# Editing an antibody against an SMI1/KNR4 family protein

Target, an SMI1/KNR4 family protein from Bacillota: MNYETLFDLFDRKCRNIDETSFYFKTDPNEVEHYIGYLPQYEMPYWVGYCDIENGWECKTAKELFEAPIFDGKSIKDRWNEIVLISIGGINFDEWKIDYCL

Starting antibody Fv (H: heavy, L: light, each numbered sequentially): VH: EVQLQESGPSLVKPSQTLSLTCSVTGDAITIQQLSWIRKFPGNKLEYMGYIDSSGSTLYHPSLKSRISITRDTSKNQYYLQLNSVTTEDTATYYCASLRSNVWGAGTTVTVSS VL: DIVLTQSPATLSVTPGDSVSLSCRASQSVSDALHWYQQKSHESPRLLIKYATIRLSGIPSRFSGSGSGTDFTLSINSVETEDFGMYFCQQIDFSPYTFGGGTKLEIK

Nothing here was measured in a lab: all structures and outcomes are computed predictions.

## 1. L:I53->S

Given L:I53->S, the variant is expected to bind far more weakly than the starting design, which remains the template for further edits. In CDR-L2, L:I53 rests against target loop residues K25 and T26. The serine variant cannot be placed reliably, so its contacts are unknown, but a small polar side chain probably gives up useful packing.

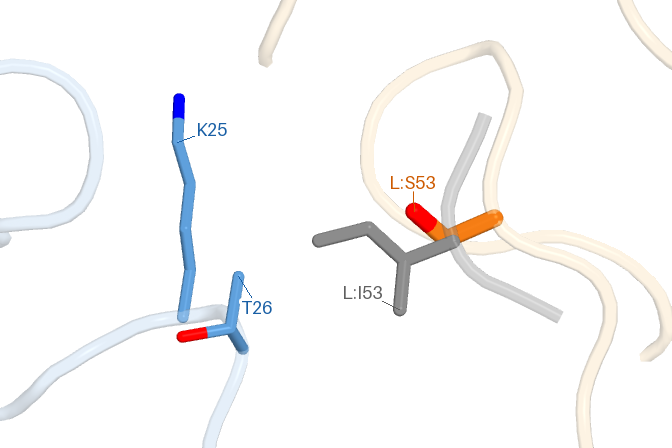
L:I53->S beside target K25 and T26, with the old side chain gray, the new one orange and target residues blue. In every panel, a dashed line is a polar contact in that particular model; the text counts only contacts that most of the models share.

## 2. H:I29->V

Applied to this binder, H:I29->V is predicted to be roughly neutral for binding. Neither side chain at this CDR-H1 position keeps contact with the target, which may explain the tolerance. The template stays.

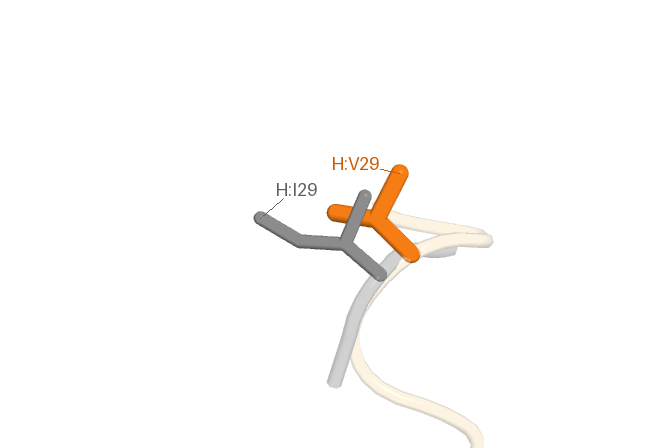
H:I29->V, with no target residue close enough to draw.

## 3. H:A28->S + H:S53->K

With H:A28->S + H:S53->K in place, predicted binding improves, and this variant becomes the template. Position H:28 stays off the interface. In CDR-H2, H:S53 had no steady partner, whereas the longer, positive lysine forms a salt bridge with target E32 and a hydrogen bond with Y34.

Elsewhere, L:F93 and the backbone of L:D92 engage target K96, while L:K49 releases the target D27 backbone and L:I53 leaves T26. The new charge pair is the likeliest cause of the gain, though neither edit is tested alone.

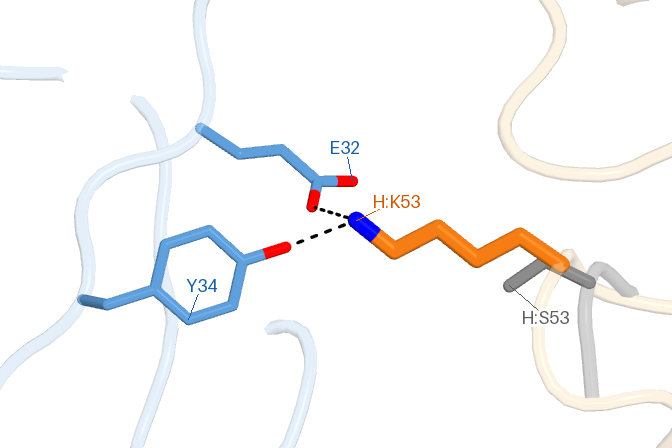
H:S53->K with target E32 and Y34.

## 4. H:R99->E

Modelling H:R99->E suggests much poorer binding, so the template is kept. This CDR-H3 arginine lies against target Y23, hydrogen-bonds to the E30 backbone and forms salt bridges with E30 and E32. The variant yields no trustworthy complex. Glutamate would remove those bridges and put a negative charge beside an acidic loop.

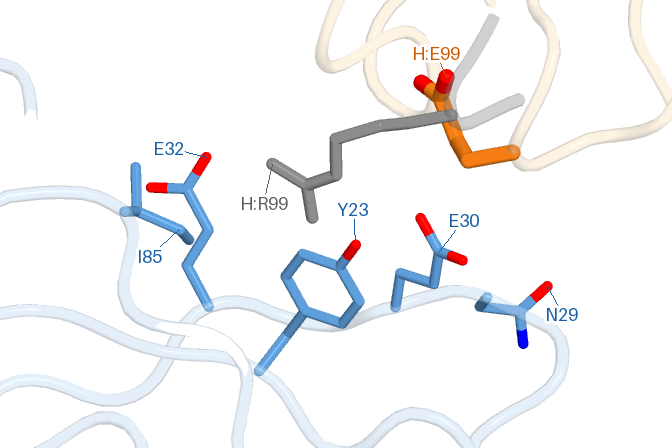
H:R99->E with target Y23, N29, E30, E32 and I85.

## 5. H:Q32->K

In the computational screen, H:Q32->K is predicted to strengthen binding, giving a new template. The CDR-H1 glutamine packed against target E32, yet the lysine only grazes it, so direct contacts do not explain the gain. Longer-range attraction to the acidic loop is one possibility.

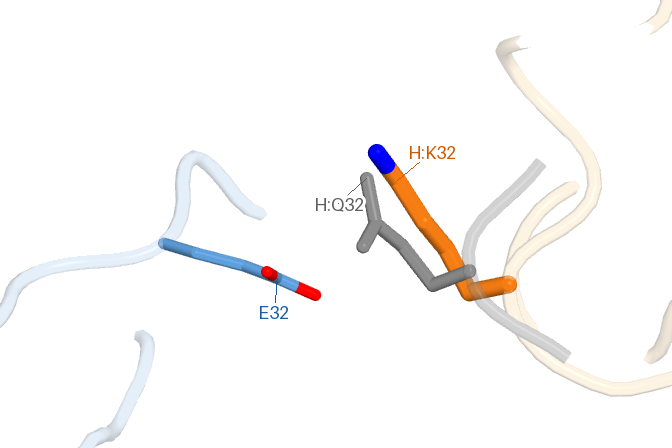
H:Q32->K with target E32.

## 6. H:K53->Y + H:L58->M + L:D92->Q

For the variant H:K53->Y + H:L58->M + L:D92->Q, predicted binding is greatly diminished, and the template stands. Tyrosine at H:53 merely brushes target E32 and Y34, losing the salt bridge. H:M58 packs against target D93 as leucine did, while in CDR-L3 the backbone hydrogen bond from L:92 to target K96 disappears.

H:R99 gains packing on target E30 and L:K49 regains the D27 backbone, apparently without compensating. The lost charge pair is a reasonable suspect, but the edits cannot be separated.

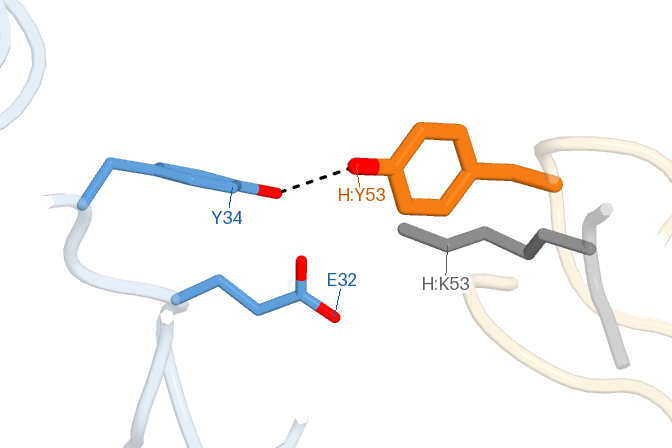
H:K53->Y with target E32 and Y34.

## 7. H:Y50->R + L:D31->T + L:Y50->W

Given H:Y50->R + L:D31->T + L:Y50->W, the variant is expected to fall far short of the template in binding and is set aside. In CDR-H2, H:Y50 hydrogen-bonds to target N91 and D93. Arginine keeps the N91 bond and forms a salt bridge with D93.

In CDR-L1, threonine reduces the salt bridge between L:D31 and target K25 to a hydrogen bond. In CDR-L2, tryptophan preserves the packing of L:Y50 on target K25 and V83 but loses its hydrogen bond to Y23. Any of these changes could contribute, and a new salt bridge does not guarantee a better design.

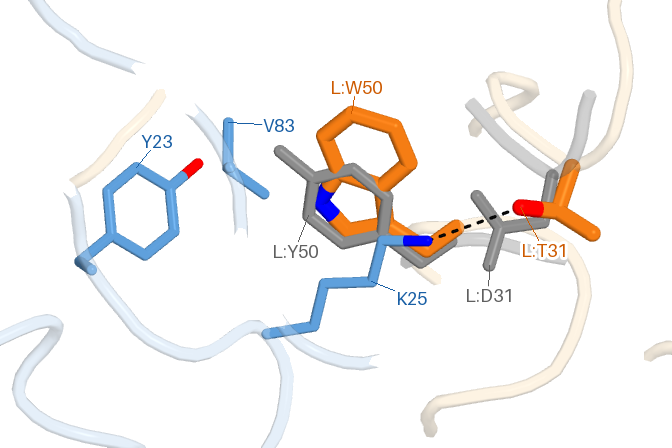
L:Y50->W and L:D31->T with target Y23, K25 and V83.

## 8. L:Y50->N

Applied alone, L:Y50->N is predicted to be highly detrimental to binding, leaving the template unchanged. No dependable binding position emerges. Asparagine can form hydrogen bonds, but probably lacks the reach and surface to link target Y23 with K25 and V83. Together with the tryptophan variant, this suggests that both ring and hydroxyl matter.

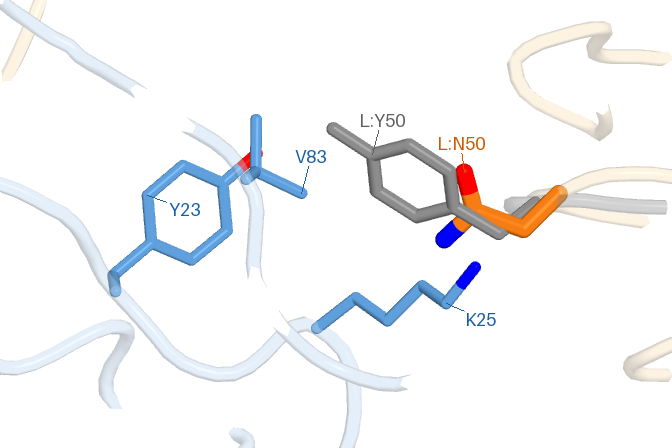
L:Y50->N with target Y23, K25 and V83.

## 9. H:I31->S

With H:I31->S in place, predicted binding is about the same, and the edit is not kept. The CDR-H1 isoleucine had no lasting target contact, and serine only skims target E32, so little seems to be gained or lost.

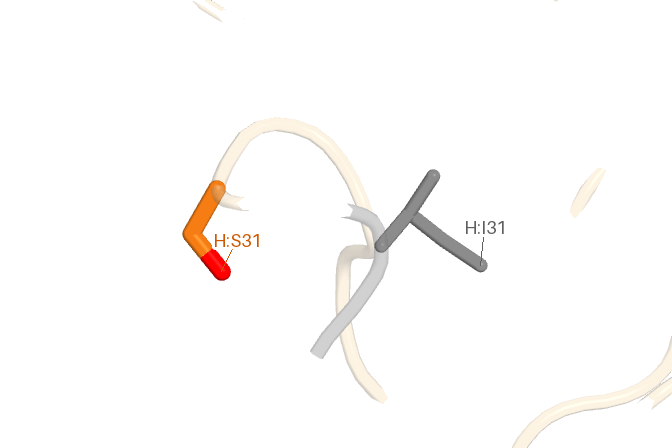
H:I31->S, with the old binder laid onto the new pose and no target residue close enough to draw.

## 10. H:K32->R + H:D52->Q + L:Y50->M

Modelling H:K32->R + H:D52->Q + L:Y50->M suggests far poorer binding, so the template holds. The antibody also docks differently. H:R32 now forms a salt bridge with target E32, hydrogen-bonds to S21 and packs against S86 and G89. In CDR-H2, H:Q52 trades the aspartate's hydrogen bond to target N91 for one to the D18 backbone, and lies against D18 and E19.

L:M50 leaves target Y23, K25 and V83 for R15 and Y99. Losing the original anchors may drive the shift, and the new contacts say little about arginine at H:32 in the original orientation.

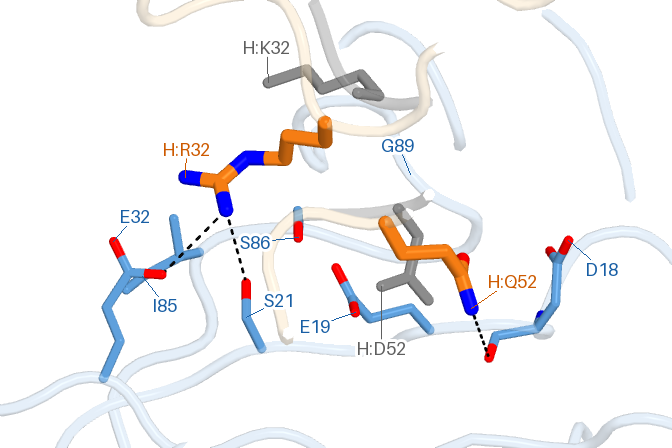
H:K32->R and H:D52->Q, with the old binder laid onto the new pose, among target D18, E19, S21, E32, I85, S86 and G89.

## 11. L:S30->D

In the screen, L:S30->D is predicted to leave binding essentially unchanged, and the template stays. Although this position adjoins L:D31, neither serine nor aspartate holds a target contact. The added charge seems to find no partner.

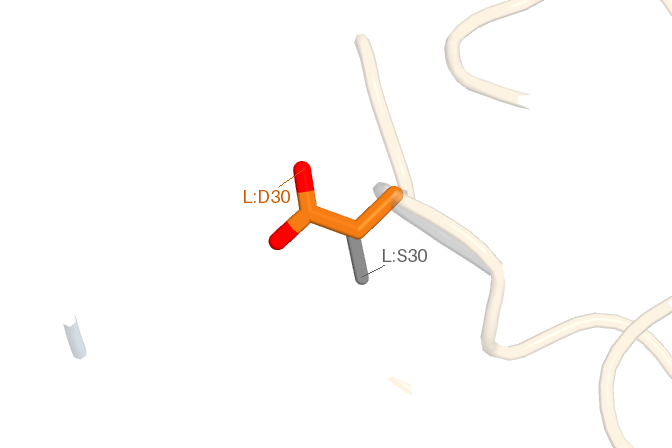
L:S30->D, with no target residue close enough to draw.

## 12. L:S94->N + L:Y96->L

For the variant L:S94->N + L:Y96->L, predicted binding is diminished, and these CDR-L3 edits are dropped. Position L:94 only grazes target D93 either way. L:Y96 both packed against and hydrogen-bonded to that helix residue, whereas leucine does neither.

The L:D92 backbone also releases target K96, while L:K49 regains the D27 backbone. The missing tyrosine is the likelier cause, though it is not isolated.

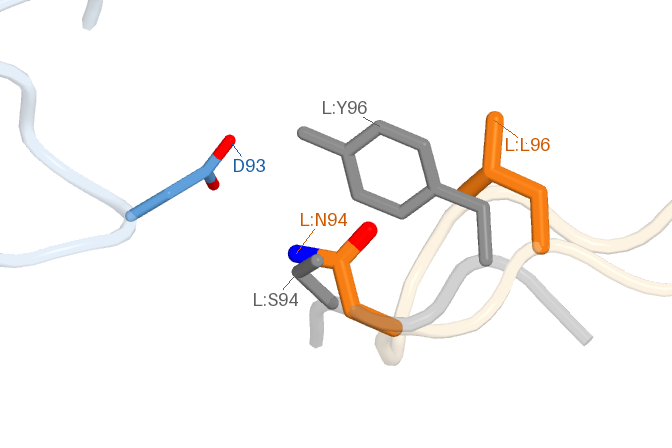
L:Y96->L and L:S94->N with target D93.

## 13. H:R99->L + L:D31->E + L:F93->M

Given H:R99->L + L:D31->E + L:F93->M, the variant is expected to bind much more weakly than the template, which is retained. Its placement is too uncertain to read contacts from. Leucine cannot reproduce the salt bridges from H:R99 to target E30 and E32, which may be reason enough. L:E31 keeps the charge that paired with target K25 but lengthens the side chain, and L:M93 replaces a ring that packed on target K96. Their separate effects are unknown.

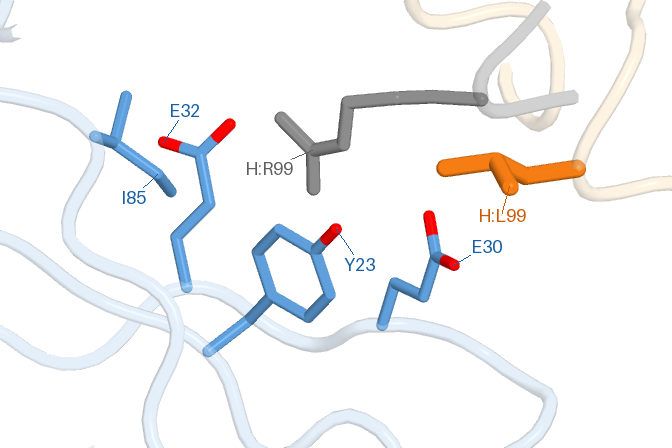
H:R99->L with target Y23, E30, E32 and I85.

## 14. H:Q33->E + H:S100->G + L:I91->R

Applied together, H:Q33->E + H:S100->G + L:I91->R are predicted to be beneficial for binding, and all enter the template. These positions, in CDR-H1, CDR-H3 and CDR-L3 respectively, have no steady target contact before or after.

Other residues do gain contacts: H:K32 hydrogen-bonds to the target N29 backbone, H:K53 packs against E32 and H:R99 against E30. The edits may act indirectly by adjusting the binder's loops, but none can be credited individually.

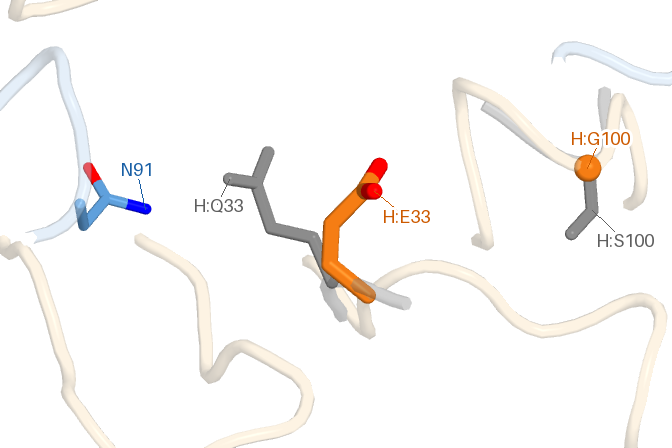
H:Q33->E and H:S100->G with target N91.

## 15. H:Y50->F + L:D31->G

With H:Y50->F + L:D31->G in place, predicted binding is much worse, and the template is unchanged. The complex cannot be modelled with confidence. Phenylalanine keeps the ring that packed on target N91 but lacks the hydroxyl for bonding to N91 and D93. Glycine removes the carboxylate that paired with target K25. Either loss could matter.

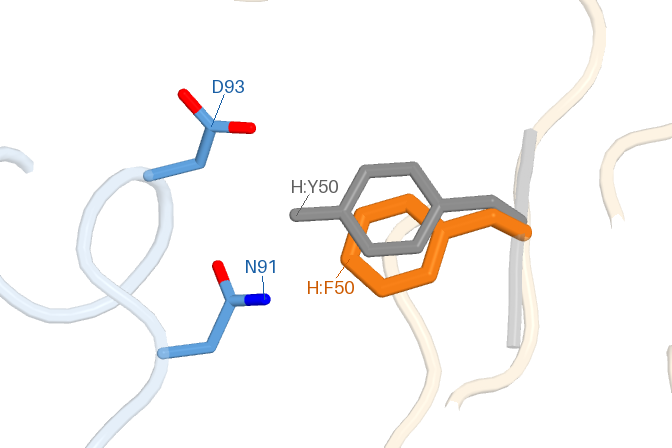
H:Y50->F with target N91 and D93, the variant laid onto the earlier design's pose.

## 16. H:K53->T + L:D31->W

Modelling H:K53->T + L:D31->W suggests far weaker binding, so neither edit is kept. Again, no reliable arrangement emerges. Short, neutral threonine cannot form the salt bridge to target E32, and bulky tryptophan cannot replace the one to target K25. Removing charge pairs from both chains plausibly explains the drop.

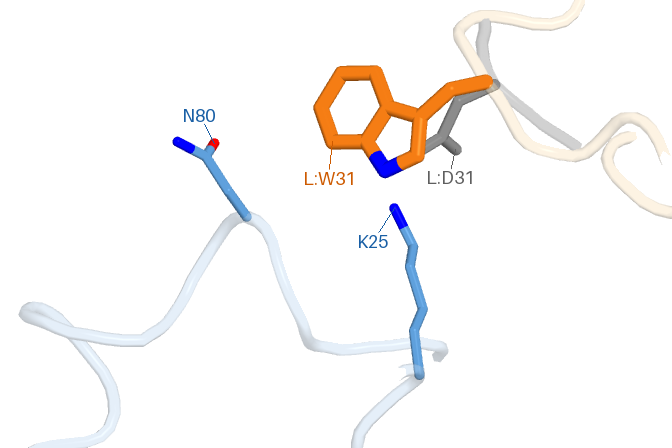
L:D31->W with target K25 and N80, the variant laid onto the earlier design's pose.

## What this target wants from a binder

The best design is variant 14, carrying H:A28->S + H:Q32->K + H:Q33->E + H:S53->K + H:S100->G + L:I91->R. It is predicted to bind far better than the starting design, with moderate confidence in the modelled interface.

Final sequence: VH: EVQLQESGPSLVKPSQTLSLTCSVTGDSITIKELSWIRKFPGNKLEYMGYIDKSGSTLYHPSLKSRISITRDTSKNQYYLQLNSVTTEDTATYYCASLRGNVWGAGTTVTVSS VL: DIVLTQSPATLSVTPGDSVSLSCRASQSVSDALHWYQQKSHESPRLLIKYATIRLSGIPSRFSGSGSGTDFTLSINSVETEDFGMYFCQQRDFSPYTFGGGTKLEIK

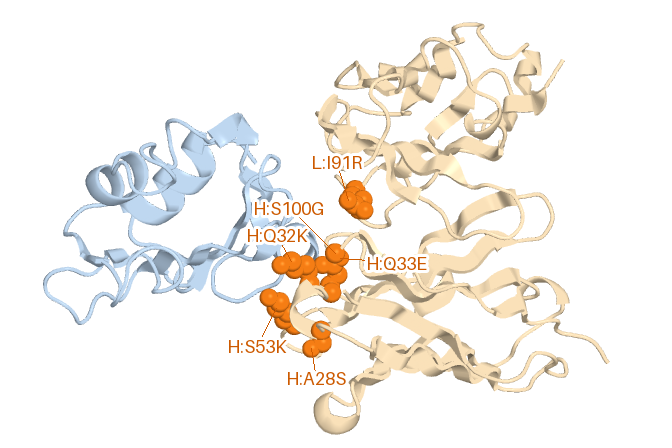
The whole final complex, with the target pale blue, the binder pale orange and side chains that differ from the start as orange spheres.

The predictions favor long, positive side chains facing the target's acidic loop around E30 and E32: arginine at H:99 and lysines at H:32 and H:53. The framework residue L:K49, never edited, also pairs with target E30.

Around target Y23, K25 and V83, they favor tyrosine at L:50, hydrophobic packing from L:I53 and aspartate at L:31. At target N91 and D93, they favor hydrogen bonding from H:Y50, H:D52 and L:Y96, with H:L58 packing alongside. The evidence for L:D31, H:K53 and this last group comes only from combined edits.

The predictions argue against removing the positive charge at H:99, shrinking L:I53, replacing the contacting tyrosines or giving up established salt bridges. The edits tried at H:29, H:31 and L:30 change little, although other positions without direct contacts may help by supporting the residues that carry the interface.